# Side-chain swaps in an antibody Fv modelled against thioredoxin

The target was thioredoxin, a small redox protein, and the binder was a 228-residue antibody Fv.

Target sequence: MSEQIKHISDASFEQDVVKSDKPVLLDFWAEWCGPCKMIAPILDEVAKDYGDKLQIAKINVDENQATPAKFGVRGIPTLILFKNGAVAAQKVGALSKSQLTAFLDSHL

Starting design: VH: EVQLQQSGAELVRPGASVKLSCTASGFTITDDDMHWVKQRPEQGLEWIGRILVEVGFTEYDPSFQGKATITADTSSNTAYLELSSLTSEDTAVYYCTRYGLTGNRALDYWGQGTSVTVSS VL: DIQMTQSPASLSASVGETVTITCRASGNVYNKLAWYQQKQGKSPQLLVYNANNLADGVPSRFSGSGSGTQYSLKINSLQPEDFGSYYCQHNLFLTPWTFGGGTKLEVK

Folding the sequences together gives this model.
Amino acid sequence: MSEQIKHISDASFEQDVVKSDKPVLLDFWAEWCGPCKMIAPILDEVAKDYGDKLQIAKINVDENQATPAKFGVRGIPTLILFKNGAVAAQKVGALSKSQLTAFLDSHL
Amino acid sequence: EVQLQQSGAELVRPGASVKLSCTASGFTITDDDMHWVKQRPEQGLEWIGRILVEVGFTEYDPSFQGKATITADTSSNTAYLELSSLTSEDTAVYYCTRYGLTGNRALDYWGQGTSVTVSS
Amino acid sequence: DIQMTQSPASLSASVGETVTITCRASGNVYNKLAWYQQKQGKSPQLLVYNANNLADGVPSRFSGSGSGTQYSLKINSLQPEDFGSYYCQHNLFLTPWTFGGGTKLEVK
Repeated sequence: MSEQIKHISDASFEQDVVKSDKPVLLDFWAEWCGPCKMIAPILDEVAKDYGDKLQIAKINVDENQATPAKFGVRGIPTLILFKNGAVAAQKVGALSKSQLTAFLDSHL
Repeated sequence: EVQLQQSGAELVRPGASVKLSCTASGFTITDDDMHWVKQRPEQGLEWIGRILVEVGFTEYDPSFQGKATITADTSSNTAYLELSSLTSEDTAVYYCTRYGLTGNRALDYWGQGTSVTVSS
Repeated sequence: DIQMTQSPASLSASVGETVTITCRASGNVYNKLAWYQQKQGKSPQLLVYNANNLADGVPSRFSGSGSGTQYSLKINSLQPEDFGSYYCQHNLFLTPWTFGGGTKLEVK
């Protein structure tokens, strides 16, 4: 029951990501995106593993089109790590859990 | 009933600017995205750009960067298209249209169009 | 940027005939594709959204199909009111939202 993944919008991005008191991993996804669905359980596991060190958030690009445009997201899934309201790193495409863990550990 | 009512025809001189309006009824422009489309005489449709009014985000086709400015006024439920430094290439009908986030997820309602004629 | 190539540019047909108009995207648009009808002197009207869903009030003689980069609009048993111009457009989260070049459907 540690479903700590936030579903955010263009309207909530400032509060949920920029003003967050901890790093945020933002997943850009859509319902039609098969690879996005494949990484969803991995994100659930990572949210549990990293606890209070990380907030995982998701933004649906069909429903929220300003944020993907602002950050130059042209393919999904895309994961962007924000630290102190600024982009720290990003990764395009689906990842294994070990690839995602390595990515996070390199930049947290 | 969703309707988009556009301002009347414009006859303008080269080098001038014009500001077209599009007033929505039957929905609030903060709930759905507003788009503008150009159609030159006997030509196809050209997407100009859009405004996501809720978050104040605008975006343009690169060919309209510097030519078009899209704004909105939520208190009057109105979107605007300003065209600057007019030339004969700007002679066209301009449509406002809605991307129905709460509807069909397409440009589902269109204004009647505003004719702009640029002549010397 | 995704470009839409529509064919044919013009088409002559008789009432009662069946016609097909095609639209090719330069990249996958994931069924985020719409078809519009424009009668002479009128505003465009939505016919089809999400590749194959008819908009409200559109007669069932219209149908959309396709996936990936290839899409079609089919009009069965043409009626006199169906003559005019037809445009495809993608609305994937990637802008610009380009239109196809149009197909002018004229009575033979």

The site combined helical residues (D10, A11, Q65, A66 and P68–K70) with loop residues (W32, V61–E63 and V73–I76). Initially, VH lay mainly against the helices and VL mainly against the loops. Binder residues carry a VH or VL prefix and are numbered sequentially along each chain; unprefixed residues belong to thioredoxin.

All structures and binding effects were computed from predicted interfaces, and none was measured. Each mutant was built from and compared with the working design, the best obtained up to that point.

## VH L52V, VH V55P, VH Y99E and VL L94F

VH L52 packed against A66, VH V55 against D10 and VL L94 against R74, while VH Y99 grazed Q65. Predicted affinity fell sharply with these swaps. No reliable binding mode emerged, and the loss could not be traced to any one position.

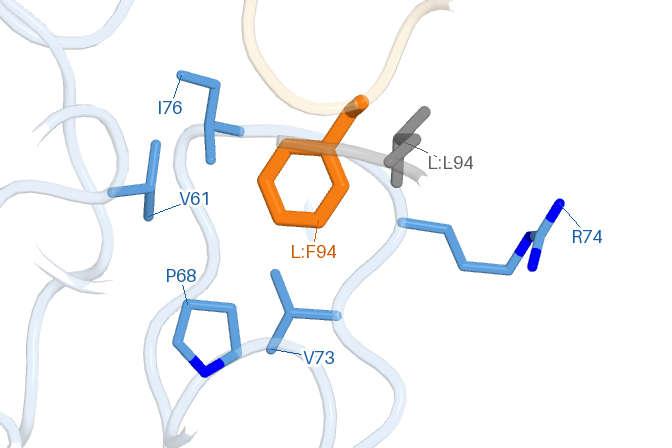
VL L94F near V73, R74 and I76, with the old side chain gray, the new one orange and target residues blue. Here and below, any dashes link polar atoms that lie close in one sampled model; the description keeps to bonds found in a majority of the models.

## VH R50Y, VH L52F, VH Y99F and VL L94R

VH R50 hydrogen-bonded to Q65, which VH Y99 brushed; VH L52 met A66, and VL L94 met R74. The mutant scored far below the working design, and its placement was uncertain. Losing the hydrogen bond or bringing a positive charge toward R74 may have contributed.

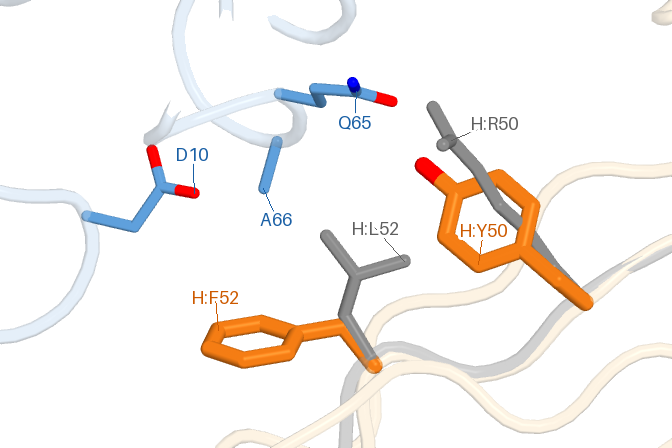
VH L52F and VH R50Y near D10, Q65 and A66, with the mutant overlaid on the earlier pose.

## VH R50E, VH L52W, VH E59L and VL L94R

These swaps replaced the partners of Q65 (VH R50), A66 (VH L52) and R74 (VL L94), along with VH E59, which skimmed A69. Predicted binding was greatly reduced, with no dependable pose. This mutant also removed VH R50 and placed arginine at VL 94, although neither change was isolated.

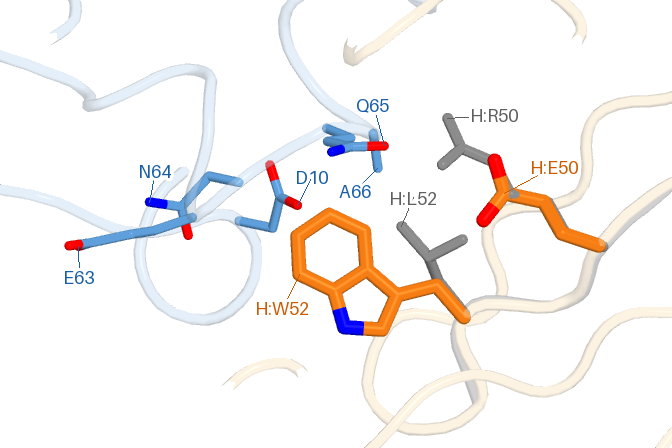
VH L52W and VH R50E near D10, E63, Q65 and A66, superimposed on the earlier pose.

## VH L101A

VH L101, in CDR-H3, made only marginal contact with E63. Shortening it was predicted to be strongly deleterious, and the Fv could no longer be placed with confidence. So faint a contact did not explain the loss.

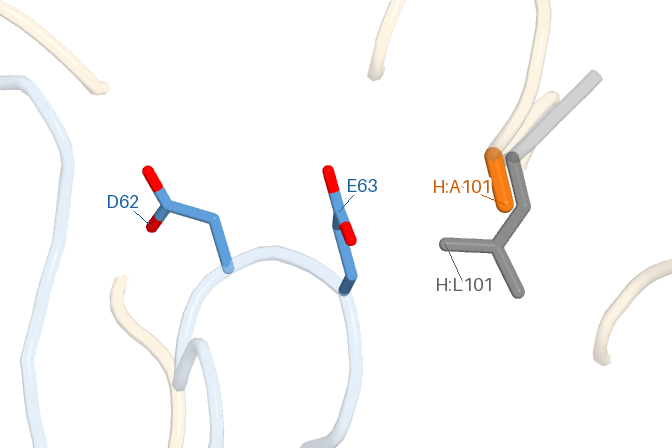
VH L101A near D62 and E63, with the mutant laid onto the earlier pose.

## VH L52N and VH Y99Q

Polar amides replaced VH L52, which rested on A66, and VH Y99, at the edge of Q65. Predicted affinity dropped steeply and the pose became unreliable. Asparagine may be a poor partner for the methyl group of A66, but either swap could have been responsible.

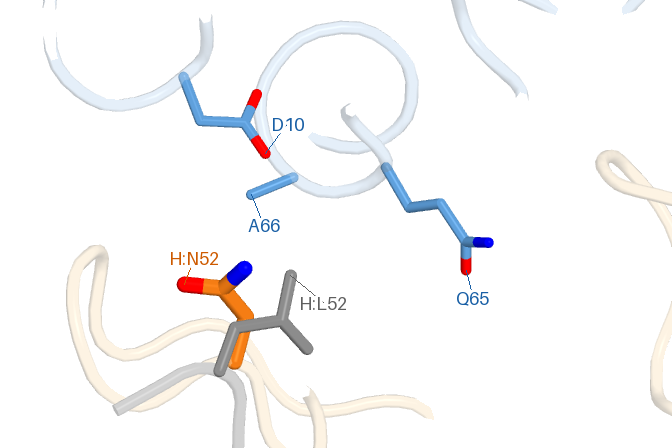
VH L52N beside D10, Q65 and A66.

## VH F57Y, VL F93L, VL L94Q and VL T95Y

VH F57 covered A66, A69 and K70, and VL F93 sat among W32, V61, Q65, P68, V73 and R74. VL L94 leaned on R74, which VL T95 only grazed. The combination scored far below the working design and yielded no credible complex. It altered both broadly packed phenylalanines at once, leaving the cause unresolved.

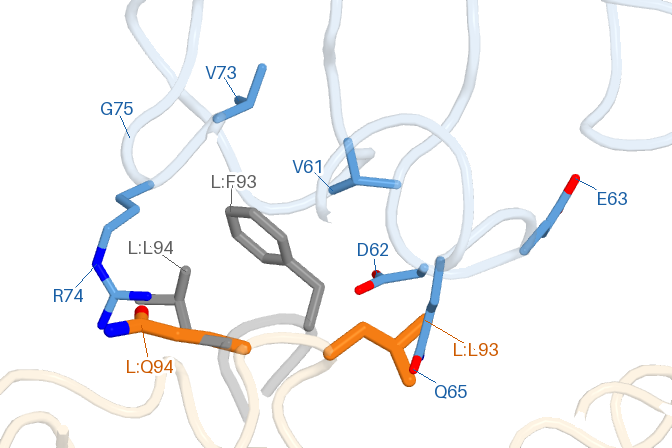
VL F93L and VL L94Q near V61, Q65, V73 and R74, overlaid on the earlier pose.

## VL L94Y

VL L94, in CDR-L3, packed against R74. With tyrosine there, predicted affinity rose, and this mutant became the working design.

VL Y94 kept the R74 contact, the backbone of VL T95 gained a hydrogen bond to R74, and VL K32 now packed on W32. An aromatic ring offers arginine a broad, flat surface and may have helped seat the loop. The earlier phenylalanine here came with other swaps, so the role of the hydroxyl remained unclear.

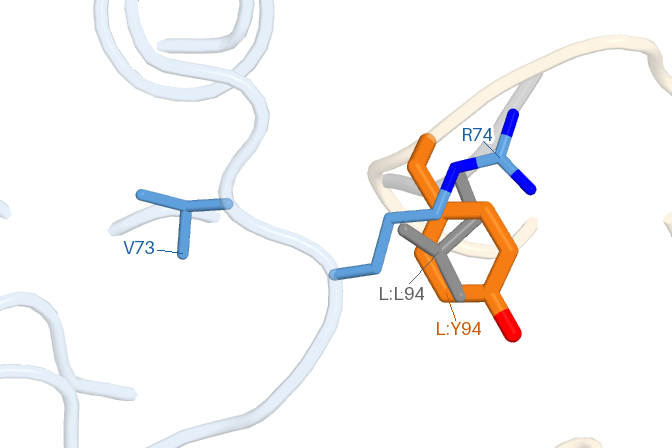
VL L94Y beside V73 and R74.

## VH V55Y

VH V55, in CDR-H2, lay against D10 and A11. Predicted binding was essentially unchanged by tyrosine, and the swap was not kept.

The ring touched D10 and A66, and VL F93 reached G75. However, VH F57 left A66, VL K32 left W32, and a salt bridge between VH R105 and E63 disappeared. Gains and losses may have cancelled.

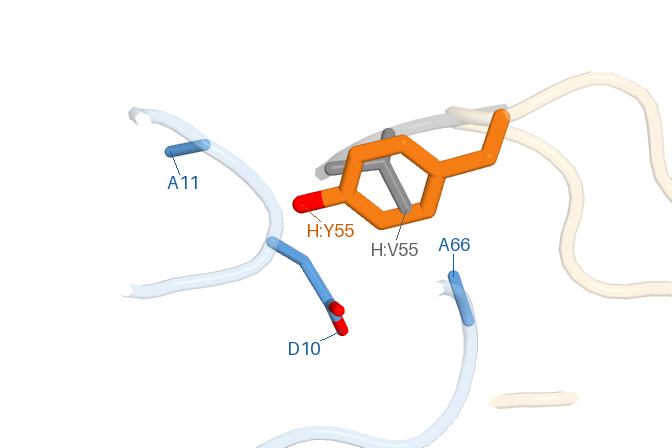
VH V55Y among D10, A11 and A66.

## VL F93L

In the working design, VL F93 contacted W32, V61, Q65, P68, V73, R74 and I76. Leucine alone caused a large fall in predicted affinity and left no well-defined pose. Because leucine is also hydrophobic, this largely nonpolar patch probably depended on the size and flat shape of the phenyl ring.

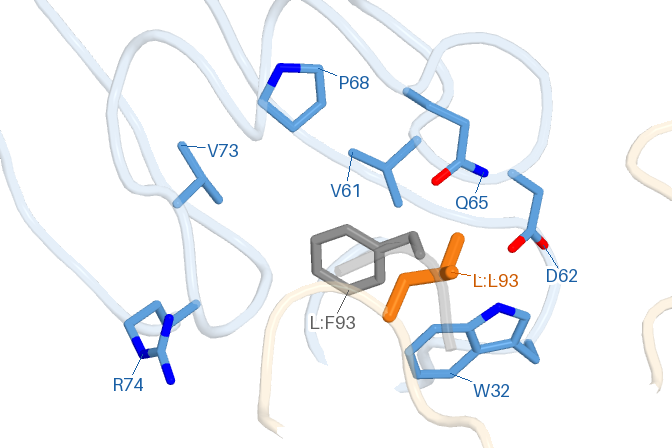
VL F93L among W32, V61, P68, V73 and R74.

## VH E54K and VH N104L

VH E54 brushed A11, and VH N104 had no persistent contact with thioredoxin. The pair was predicted to be beneficial and was carried forward.

Neither new residue touched the target consistently, so contacts did not account for the gain. A more favorable charge near the acidic D10 or a change in CDR-H3 conformation was possible, but the swaps were not separated.

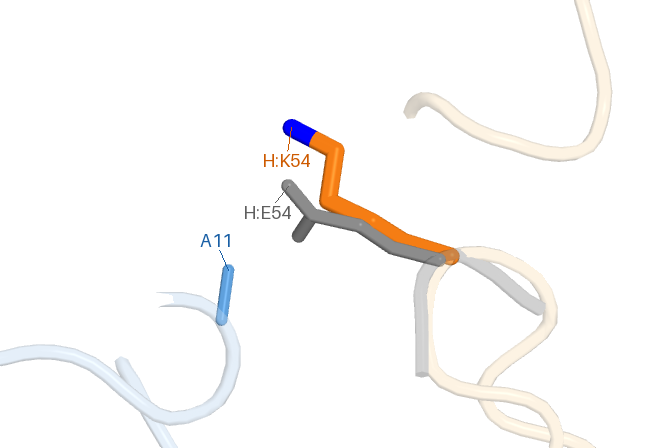
VH E54K near A11.

## VH L52F, VL F93L, VL Y94L and VL T95S

VH L52 now packed on Q65 and A66. VL F93 occupied the nonpolar patch, VL Y94 lay on R74, and the VL T95 backbone hydrogen-bonded to R74. Predicted binding was much reduced, without a trustworthy pose. VL F93L, already damaging alone, may have been sufficient to cause this.

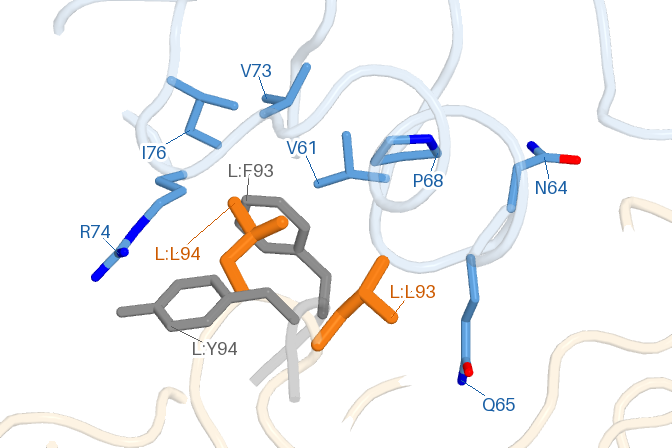
VL F93L and VL Y94L near V61, P68, V73, R74 and I76.

## VH L52F, VH A106G, VL Y94L and VL T95L

VH L52 contacted Q65 and A66, VL Y94 and VL T95 engaged R74, and VH A106 had no stable target partner. This mutant scored well below the working design, by a large margin, and its orientation was uncertain. Undoing the tyrosine swap may have weakened the hold on R74, and glycine may have loosened CDR-H3.

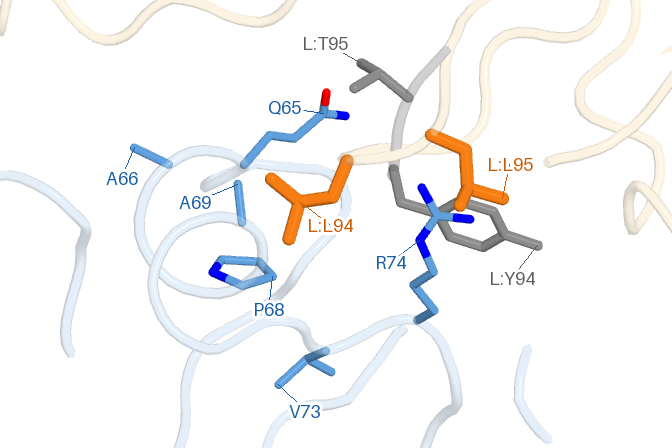
VL Y94L and VL T95L near P68, V73 and R74, superimposed on the earlier pose.

## VH L52F, VH V55Y, VL Y30H and VL L92M

VH L52 rested on Q65 and A66, VH V55 on D10, and VL Y30 on W32; VL L92 grazed Q65. Predicted binding was improved, and all four swaps entered the working design.

VH F52 extended its packing to A69, while VH Y55 touched D10 and A66 and hydrogen-bonded to the A11 backbone. VL H30 and VL M92 both packed on W32. VH Y99 gained packing and a hydrogen bond with Q65, and VH R105 packed on E63. In exchange, VH R50 and VL F93 stopped packing on Q65, and VL K32 on W32.

Small alanine side chains leave a helix face accessible, which may have suited the larger rings. No swap could be credited individually: VH V55Y had been neutral alone, and VH L52F had appeared only in unfavorable combinations.

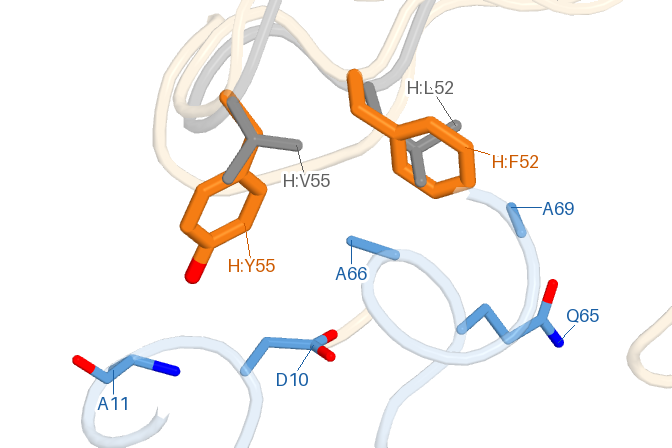
VH L52F and VH V55Y near D10, A11, Q65, A66 and A69, with the old binder laid onto the new pose.

## VH R50E, VH F57L, VL F93V and VL Y94L

VH R50 hydrogen-bonded to Q65, and VH F57 spanned A66, A69 and K70. VL F93 contacted W32, V61 and V73–I76, with VL Y94 on R74. Predicted affinity fell greatly.

VH E50 had no lasting contact, VH L57 retained only K70, and VL V93 reached just V61 and Q65. VL L94 spread over R74–I76, and VH E59 replaced VL D1 as the salt-bridge partner of R74. VH Y55 lost D10 and A11. The smaller side chains apparently could not reproduce the aromatic packing.

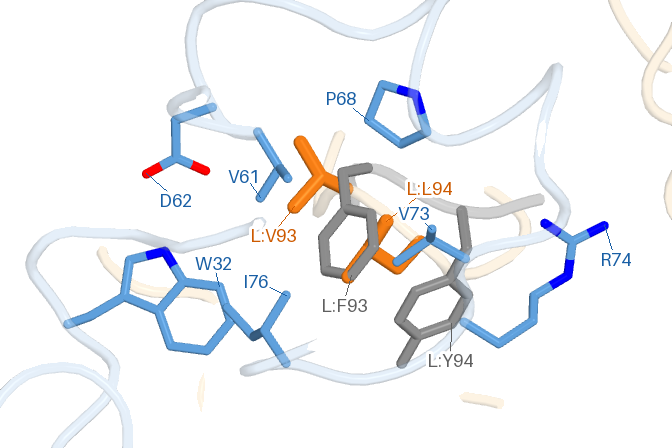
VL F93V and VL Y94L near W32, V61, V73, R74 and I76.

## VH L101A

VH L101 by now had no steady contact with the target. Alanine was predicted to be neutral and was not adopted. It too made no regular contact. The contrast with the same swap in the starting design suggested that the intervening changes had made the interface less dependent on this leucine.

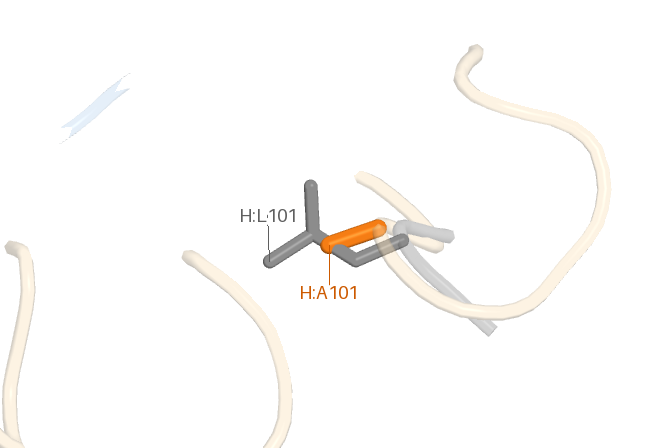
VH L101A, with no target residue close enough to be drawn.

## VH F52N, VH Y55F, VH F57D and VL F93W

VH F52, VH Y55 and VH F57 together covered D10, A11, Q65, A66, A69 and K70, while VL F93 filled the patch between W32 and V73–I76. The swaps were predicted to be highly deleterious, and no convincing pose remained. Polar residues probably suited the alanine-rich face poorly, and tyrosine's hydroxyl was lost. Tryptophan may also have been too bulky, though it was not tested alone.

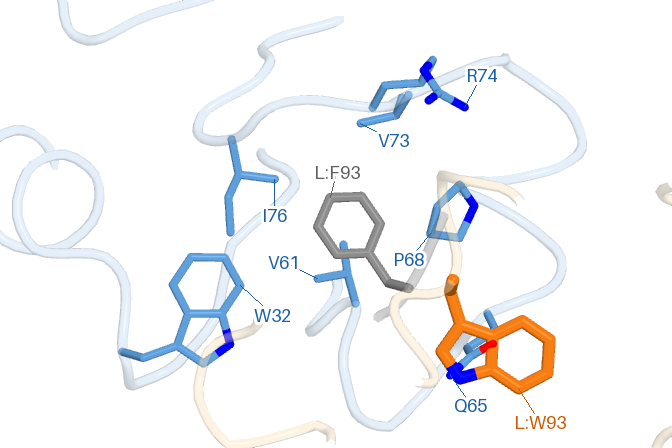
VL F93W among W32, V61, P68, V73 and I76, overlaid on the earlier pose.

## Final design and the target's preferences

The best design carried VH L52F, VH E54K, VH V55Y, VH N104L, VL Y30H, VL L92M and VL L94Y. It scored far above the start, with a confidently predicted interface.

Final design: VH: EVQLQQSGAELVRPGASVKLSCTASGFTITDDDMHWVKQRPEQGLEWIGRIFVKYGFTEYDPSFQGKATITADTSSNTAYLELSSLTSEDTAVYYCTRYGLTGLRALDYWGQGTSVTVSS VL: DIQMTQSPASLSASVGETVTITCRASGNVHNKLAWYQQKQGKSPQLLVYNANNLADGVPSRFSGSGSGTQYSLKINSLQPEDFGSYYCQHNMFYTPWTFGGGTKLEVK

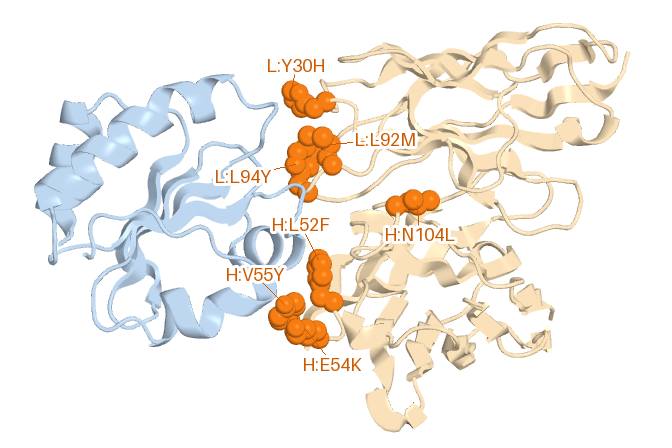
The final complex, with thioredoxin pale blue, the Fv pale orange and side chains differing from the start as orange spheres.

The predictions favored phenylalanine at VL 93, against W32, V61 and V73–I76, and tyrosine at VL 94, against R74; single swaps supported both. With evidence only from combinations, they favored aromatic rings at VH 52, 55 and 57 over the helical surface, and VL H30 and VL M92 beside W32.

Polar contacts completed the modelled interface. VH R50 and VH Y99 hydrogen-bonded to Q65, VH R105 to the D62 and E63 backbone, and the VL T95 backbone to R74. Salt bridges joined VL K32 to D62 and VL D1 to R74.

The clearest change to avoid was shrinking VL F93. Mutants that replaced VH R50, put small polar residues at VH 52 or 57, or set arginine at VL 94 were also disfavored, though always alongside other swaps. Positions with little target contact could still affect predicted binding, and their tolerance could shift with the rest of the design.